The starting design is a 74-residue minibinder that lays two helices against a mostly helical face of its target, a DUF3775 domain-containing protein from an uncultured Roseobacter species.

Target sequence: MLDIAVTKVAQIILYGHEIDRAEAELRGFLETLNEDECHSLIAIMWIGRDSFSADEYSEALETAKREAVTPTADYLIGTPHFADHLEAGLELLGTSASDAEQSLL

Starting binder sequence: NDDDEEEIIKKEEKILLILLRMIRKARKELKKAGGDEKASIELRMILRILMFFFNFIVKIIEKYEKKKKKKKKQ

Backbone model:
Amino acid sequence: MLDIAVTKVAQIILYGHEIDRAEAELRGFLETLNEDECHSLIAIMWIGRDSFSADEYSEALETAKREAVTPTADYLIGTPHFADHLEAGLELLGTSASDAEQSLL
Amino acid sequence: NDDDEEEIIKKEEKILLILLRMIRKARKELKKAGGDEKASIELRMILRILMFFFNFIVKIIEKYEKKKKKKKKQ
């Protein structure tokens, strides 16, 4: 479903919680991502920021593709609270899939 | 089974997100603990343990993702 592994997004979130110390490490990690991974990462952040709903992932992904004018690292790190947005985005996307499978408890 | 690798990955991903939440909470409590030396030492020890398990779960997921890709290519 996502075009970036959850493990990679989780690692980016951890760097973001320690951004004052870990910015260089985060930038290095982000440079290893391919274009599809970068677009997925931005889409997840936008969902967590409430710019798109969880069921609009495809629309967010296509928007990230169209508007990819800034290097991902500069945009992501320059976005206030980006790690919190990523975490919220993963939760929303995981909850949306789980609601389709899980009973209401 | 091929479906077993996918089920393992999904289960471990859920655990990873729980660990992420726990790490964030522990870091928040460490900030609050400020000048309480004993609480700070305990929270730093908890964080080291959580980070160990976080990294361990990541390695498991990556191992099974590679295994899944190899099977698909074969």
């Amino acid at each position: 479903m996502l075009d970036i592994a959850v493990t990679k997004v989780a690692q980016i979130i951890l760097y973001g919680h320690e951004i004052d110390r870990a910015e260089a490490e985060l930038r290095g990690f982000l440079e290893t991502l391919n274009e599809d991974e970068c677009h997925s990462l931005i889409a997840i952040m936008w969902i967590g920021r409430d710019s798109f709903s969880a069921d609009e992932y495809s629309e967010a992904l296509e928007t990230a593709k169209r508007e990819a004018v800034t290097p991902t690292a500069d945009y992501l790190i320059g976005t206030p609270h980006f790690a919190d947005h990523l975490e919220a985005g993963l939760e929303l996307l995981g909850t949306s899939a789980s609601d389709a499978e899980q009973s209401l408890l | 089974n091929d479906d077993d690798e996918e089920e393992i990955i999904k289960k471990e991903e859920k655990i990873l997100l729980i660990l992420l939440r726990m790490i964030r909470k522990a870091r928040k409590e460490l900030k609050k603990a400020g000048g309480d030396e004993k609480a700070s030492i305990e929270l730093r020890m908890i964080l080291r343990i959580l980070m160990f398990f976080f990294n361990f779960i990541v390695k498991i997921i990556e191992k099974y993702e590679k295994k899944k890709k190899k099977k698909k290519k074969q």

On the binder's first helix, Leu16, Leu17, Leu20 and Ile23 cover a patch formed by target Thr7, Ala10, Ile13, Leu14 and Leu90, while Glu13 rests on target Val6. Binder Arg21, Arg24 and Arg27 form salt bridges with target Glu91, Asp84, Glu87 and Glu18. From the second helix, Met51 and Phe54 meet target Leu14, and Val58 and Ile61 meet target Thr7.

None of these binders has been made or assayed, so every structure and outcome is computed. Each variant is compared with the parent sequence, the best design up to that point.

## Position 27, asparagine

The first variant has asparagine in place of binder Arg27, which lies against target Glu18 and forms a salt bridge with it. Predicted affinity falls, and the mutation is dropped. Asn27 only grazes target His17 and Glu18, probably because it is too short to cover the glutamate and has no charge to pair with it.

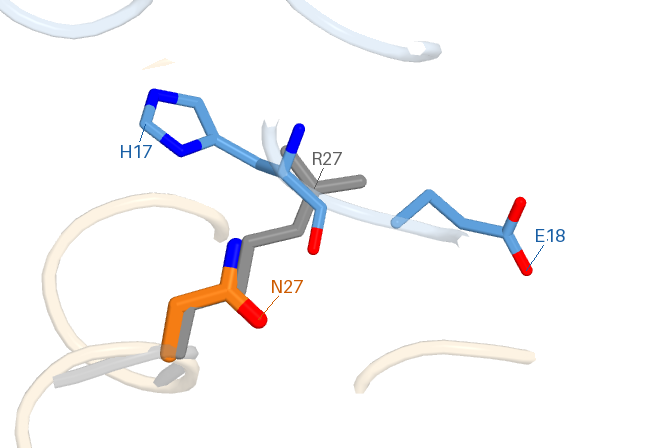
Asparagine in place of Arg27 near target His17 and Glu18, with the old binder overlaid on the new pose, the old side chain gray, the new one orange and target residues blue. Throughout, dashed lines are the polar contacts of just the one model drawn; a bond that most other predictions lack is treated as absent in the text.

## Position 58, glutamine

Glutamine goes in place of binder Val58, which sits against target Thr7. This is predicted to destabilize the complex, so valine stays. The variant has no reliable modelled pose, but a flexible polar side chain may suit the threonine's methyl group less well than a compact nonpolar one.

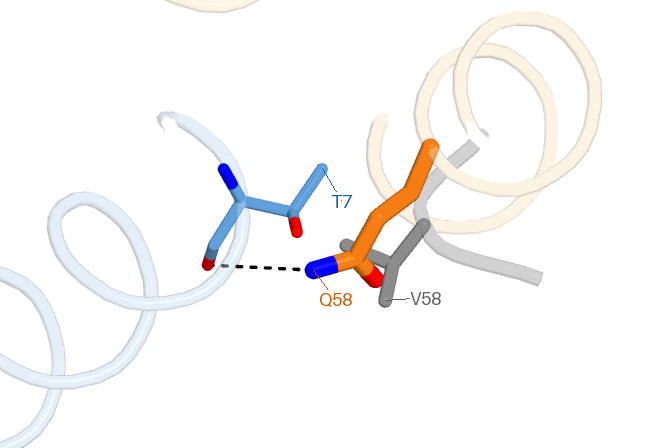
Glutamine in place of Val58, with target Thr7.

## Positions 6 and 13

This variant combines lysine in place of binder Glu6, which has no lasting target contact, with isoleucine in place of binder Glu13, which rests on target Val6. Predicted affinity rises, and both mutations enter the parent sequence.

Lys6 reaches target Leu105, and Ile13 keeps the contact with Val6. Target Thr7 gains binder Glu62 as a neighbor and loses binder Leu16. Isoleucine is a natural partner for valine, and removing two acids may help against an acidic target, but neither mutation can be credited separately.

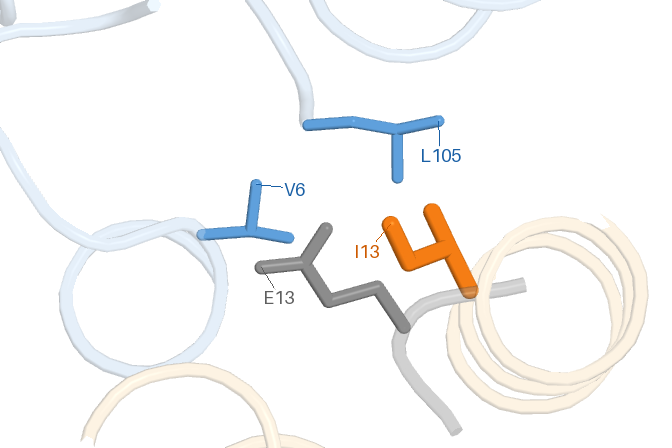
Isoleucine in place of Glu13, with target Val6 and Leu105.

## Position 24, lysine

Next comes lysine in place of binder Arg24, which in this parent lies along target His17 and pairs with target Asp84. The swap is predicted to stabilize the complex and is carried forward. Lys24 makes the same interactions, so the contacts do not explain the gain.

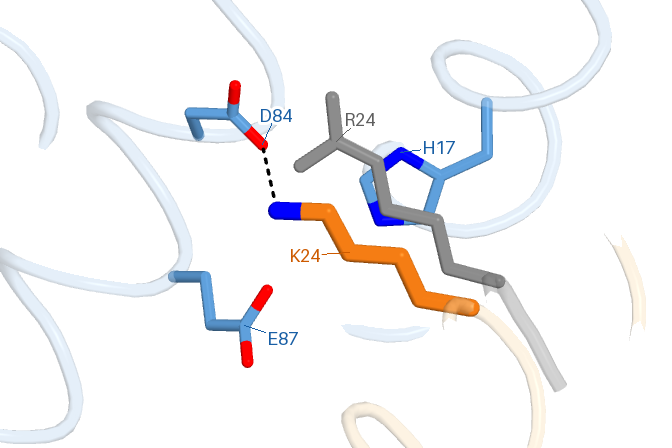
Lysine in place of Arg24, with target His17, Asp84 and Glu87.

## Positions 16 and 68

The binder takes phenylalanine in place of Leu16 and isoleucine in place of Lys68. Leu16 touches target Ala10, while Lys68 touches target Met1 and hydrogen-bonds to the backbone of target Leu105. Predicted affinity falls sharply, and the pair is discarded.

The binder cannot be placed with confidence. The ring may crowd the close fit over Ala10, and isoleucine cannot supply the lysine's hydrogen bond, so either could contribute.

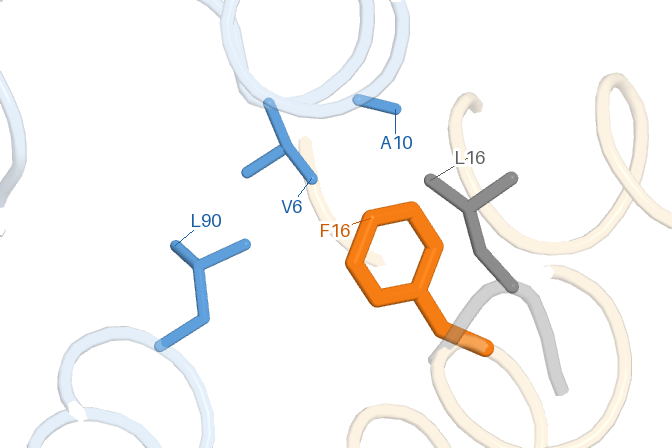
Phenylalanine in place of Leu16, with target Val6, Ala10 and Leu90.

## Positions 27 and 68

Here lysine in place of binder Arg27 accompanies isoleucine in place of binder Lys68. In this parent, Arg27 pairs with target Glu18 and hydrogen-bonds to the backbone of target Leu14, and Lys68 contacts both ends of the target chain. Together the mutations are predicted to destabilize the complex, and neither is kept.

Lys27 retains the salt bridge but not the hydrogen bond. Ile68 makes no consistent contact, and binder Glu62 leaves target Thr7. The lost backbone hydrogen bonds are a plausible cause, though their separate costs are unknown.

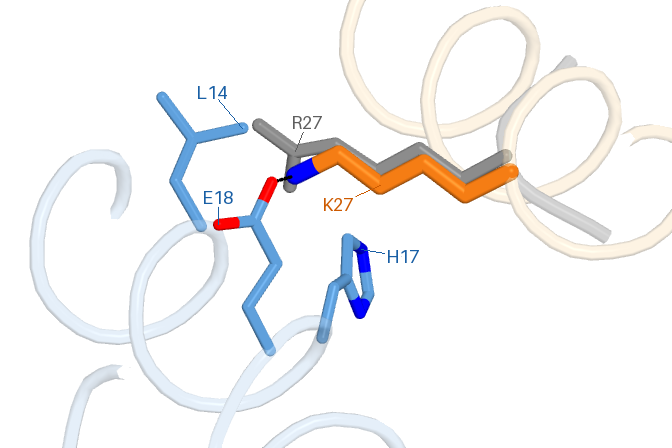
Lysine in place of Arg27, with target Leu14, His17 and Glu18.

## Position 58, isoleucine

This variant puts isoleucine in place of binder Val58, beside target Thr7. Predicted affinity is essentially unchanged, and the parent keeps valine. Ile58 touches the same threonine. Taken with the glutamine result, this suggests that the site favors a branched nonpolar side chain and tolerates an extra carbon.

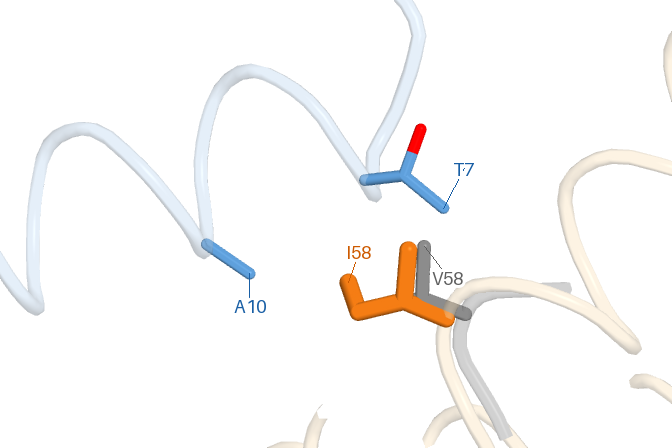
Isoleucine in place of Val58, with target Thr7 and Ala10.

## Position 20, glutamine

Glutamine is tried in place of binder Leu20, which nestles among target Ala10, Ile13 and Leu14. The mutation is predicted to destabilize the complex severely and is rejected. No dependable pose emerges. The likely problem is burying an amide in a nonpolar patch that offers it few hydrogen-bond partners.

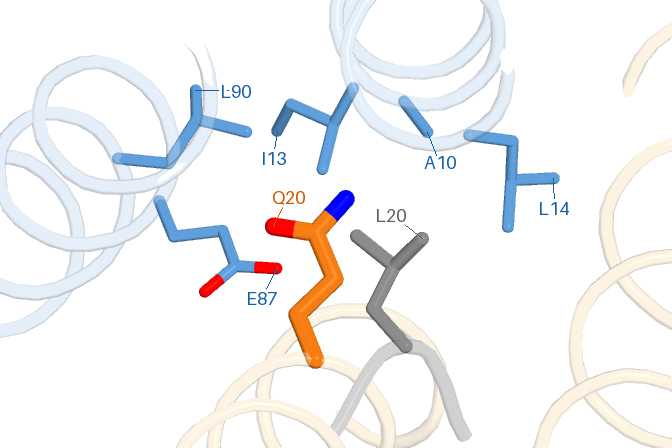
Glutamine in place of Leu20, with target Ala10, Ile13, Leu14, Glu87 and Leu90.

## Positions 27 and 62

Lysine in place of binder Arg27, the partner of target Glu18 and the Leu14 backbone, now comes with aspartate in place of binder Glu62, which touches target Thr7. Predicted affinity holds about level, and the parent sequence stands.

Lys27 again keeps only the interaction with Glu18, while Asp62 stays against Thr7 and adds a hydrogen bond to it. This hints that losing Lys68 was the costlier part of the earlier pairing, although Asp62 could be offsetting a penalty from Lys27.

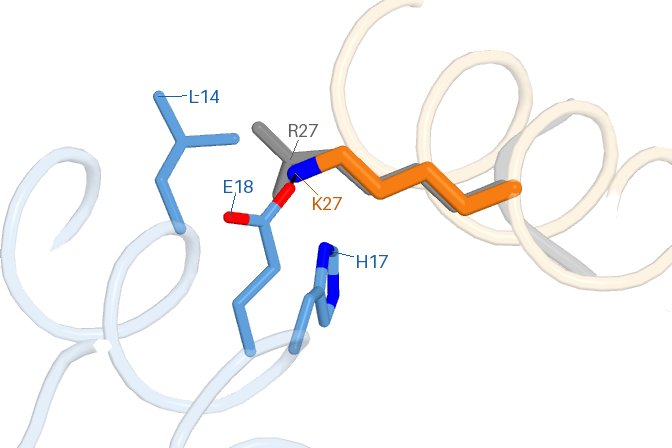
Lysine in place of Arg27, with target Leu14, His17 and Glu18.

## Positions 9 and 27

The mutations are leucine in place of binder Ile9, which just brushes target Leu105, and proline in place of binder Arg27, which engages target Leu14 and Glu18. A large fall in predicted affinity rules the pair out, and the modelled pose is uncertain. Proline is the likelier cause, since it removes a backbone hydrogen bond within the helix as well as the salt bridge, but it is not tested alone.

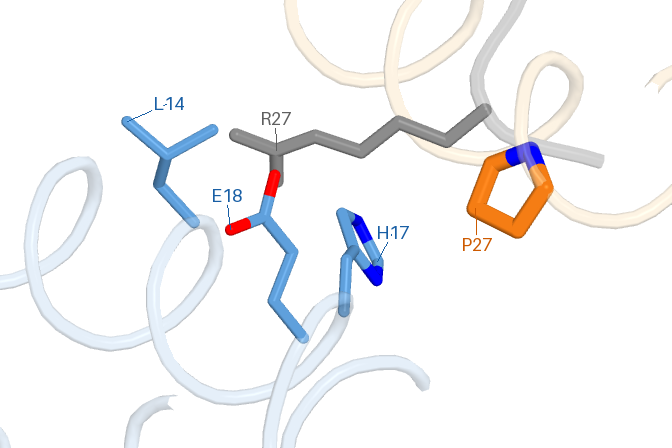
Proline in place of Arg27, with target Leu14, His17 and Glu18.

## Position 13, phenylalanine

The binder receives phenylalanine in place of Ile13, its contact with target Val6. Predicted affinity falls, so isoleucine remains. Phe13 leaves Val6 and lies against target Leu90 and Leu104 instead. The ring may be too bulky for the original spot, and its new contacts apparently do not compensate.

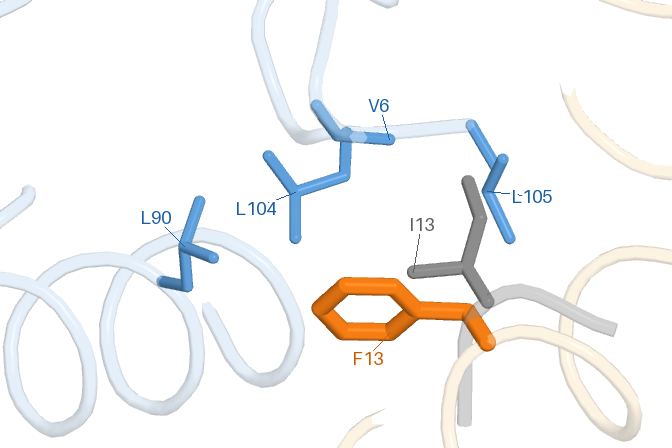
Phenylalanine in place of Ile13, with target Val6, Leu90, Leu104 and Leu105.

## Positions 13 and 64

Valine in place of binder Ile13, over target Val6, is paired with leucine in place of binder Tyr64, which lightly touches target Leu105. The combination is predicted to destabilize the complex and is set aside. Val13 still meets Val6, but Leu64 has no regular contact with the target. Both side chains shrink, so thinner packing at either site could be responsible.

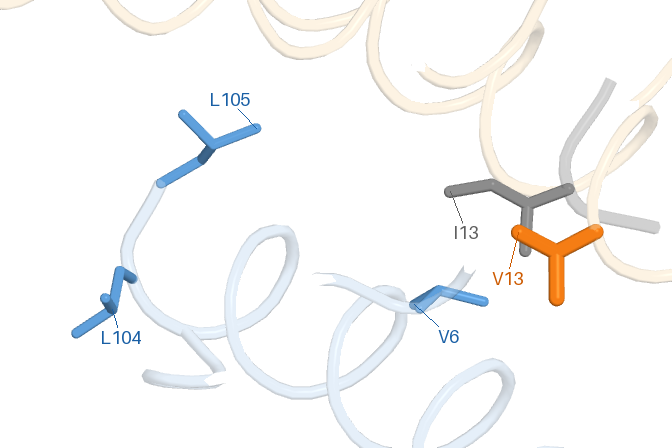
Valine in place of Ile13, with target Val6, Leu104 and Leu105.

## Position 20, methionine

This variant has methionine in place of binder Leu20, amid target Ala10, Ile13 and Leu14. Predicted affinity falls, though less than with glutamine, and leucine is retained.

Met20 keeps those neighbors and extends to target Glu87. Binder Lys24 also gains a salt bridge to Glu87, and binder Leu16 regains target Thr7. However, binder Leu17, Met51 and Glu62 lose touch with target Glu91, Leu14 and Thr7, respectively. The longer side chain seems to shift the surrounding fit, suggesting that shape matters here along with nonpolar character.

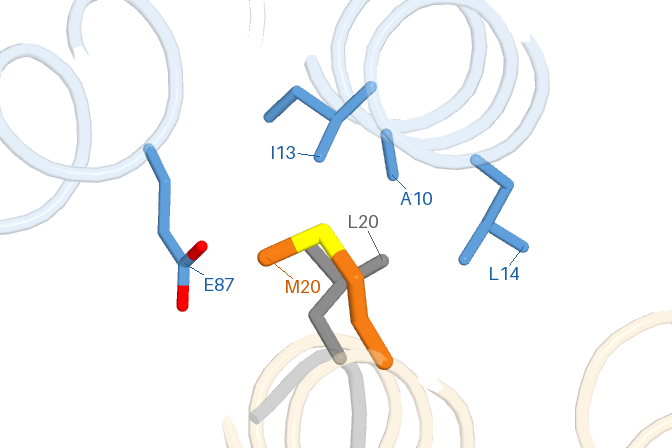
Methionine in place of Leu20, with target Ala10, Ile13, Leu14 and Glu87.

## Position 51, lysine

Lysine goes in place of binder Met51, which leans on target Leu14. Predicted affinity rises, and this variant becomes the parent sequence.

Lys51 trades the Leu14 contact for a salt bridge with target Glu18. Binder Arg27 switches its own salt bridge from Glu18 to target Asp20, and binder Phe54 gains contact with target Gln11. The benefit probably comes from giving both acids a partner while other binder residues still cover Leu14.

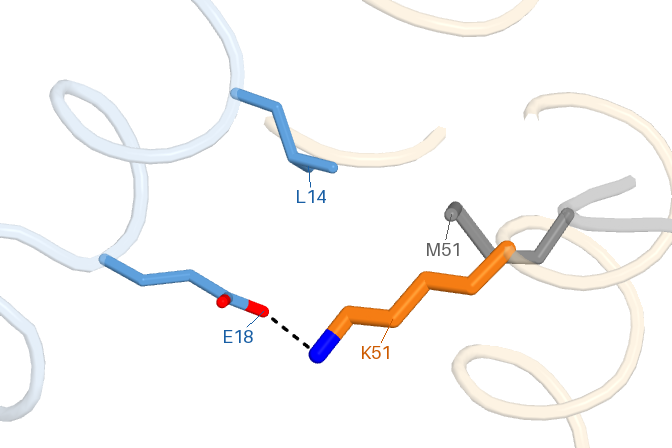
Lysine in place of Met51, with target Leu14 and Glu18.

## Positions 17 and 51

The variant carries proline in place of binder Leu17, which touches target Leu90, and glutamate in place of binder Lys51, which pairs with target Glu18. These are predicted to destabilize the complex greatly, and the parent is unchanged. There is no trustworthy pose to inspect. Proline could distort the first helix and glutamate could repel Glu18, and the two effects cannot be separated.

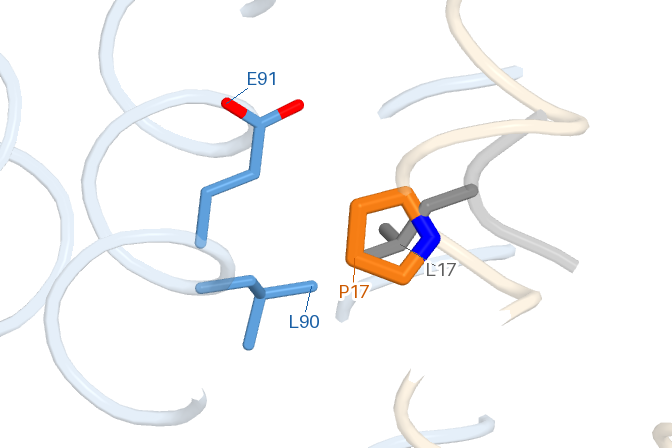
Proline in place of Leu17, with target Leu90 and Glu91.

## Position 61, threonine

Threonine is introduced in place of binder Ile61, which lies against target Thr7. With predicted affinity falling, the mutation is not adopted. Thr61 still touches Thr7, but binder Leu16 loses target Ala10. A smaller, more polar side chain may support the neighboring packing less well.

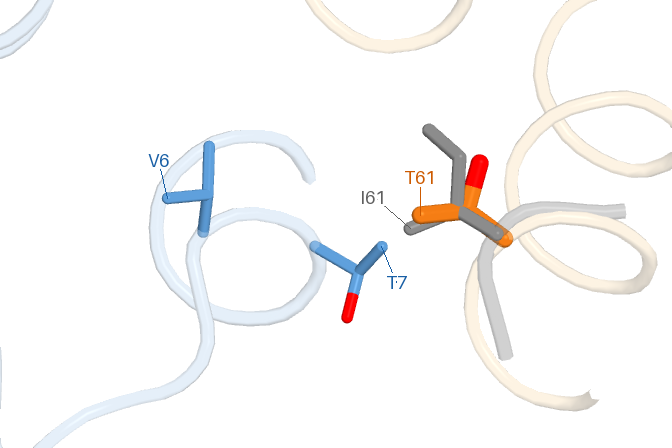
Threonine in place of Ile61, with target Val6 and Thr7.

## Positions 27 and 44

This variant has tyrosine in place of binder Arg27 and glutamate in place of binder Arg44. Arg27 now touches target Glu18 and pairs with target Asp20, but also sits near the like charge of target Arg21. Arg44 has no stable target contact. The pair is predicted to stabilize the complex, and both mutations are kept.

Tyr27 lies against target Glu18 and Arg21, and Glu44 forms a salt bridge with that arginine. Exchanging repulsion for attraction is a likely explanation, though neither mutation is isolated. With binder Lys51 already pairing with Glu18, position 27 may no longer need a charge.

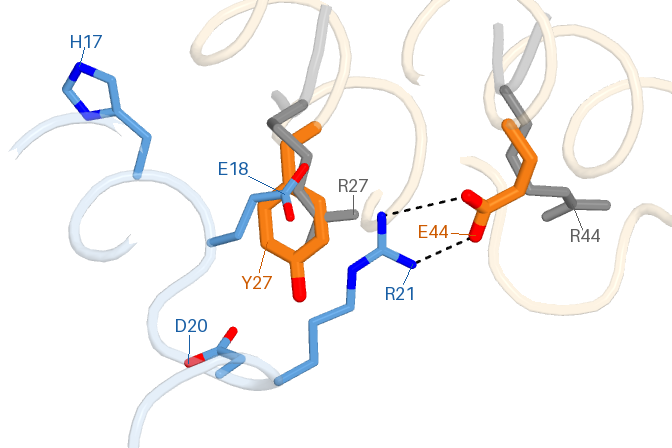
Tyrosine in place of Arg27 and glutamate in place of Arg44, with target His17, Glu18, Asp20 and Arg21.

## The resulting design

That variant is the best overall. It differs from the start by Lys6, Ile13, Lys24, Tyr27, Glu44 and Lys51, and has a confidently modelled interface and a much higher predicted affinity.

Final binder sequence: NDDDEKEIIKKEIKILLILLRMIKKAYKELKKAGGDEKASIELEMILRILKFFFNFIVKIIEKYEKKKKKKKKQ

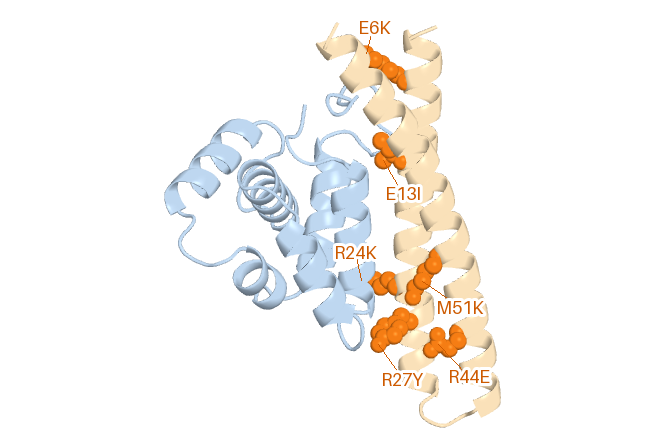
The whole final complex, with the target pale blue, the binder pale orange and side chains that differ from the start as orange spheres.

## What the target wants

The predictions favor a closely fitted nonpolar center. Binder Leu20 suits target Ala10, Ile13 and Leu14 better than methionine or glutamine, and Leu16, Leu17, Ile23 and Phe54 complete the patch. Isoleucine is the preferred residue tried at binder position 13, over target Val6. Against target Thr7, the predictions favor valine or isoleucine at position 58 and isoleucine at 61.

Around that center, they favor charges matched to their neighbors. Binder Lys24 pairs with target Asp84, Lys51 with Glu18, Lys31 with Asp20, and the binder's Arg21 with Glu87. The target's own Arg21 is the basic exception, best met by binder Glu44 and Tyr27 together. Binder Lys6 and Lys68 reach the target's terminal Leu105, and Lys68 appears worth preserving.

The predictions argue against polar residues at binder positions 20, 58 and 61, a bulky ring at 13, and asparagine at 27 while that position supplies the salt bridge to target Glu18. On the weaker evidence of paired mutations, they also disfavor phenylalanine at 16, an acid at 51 and proline within the first helix.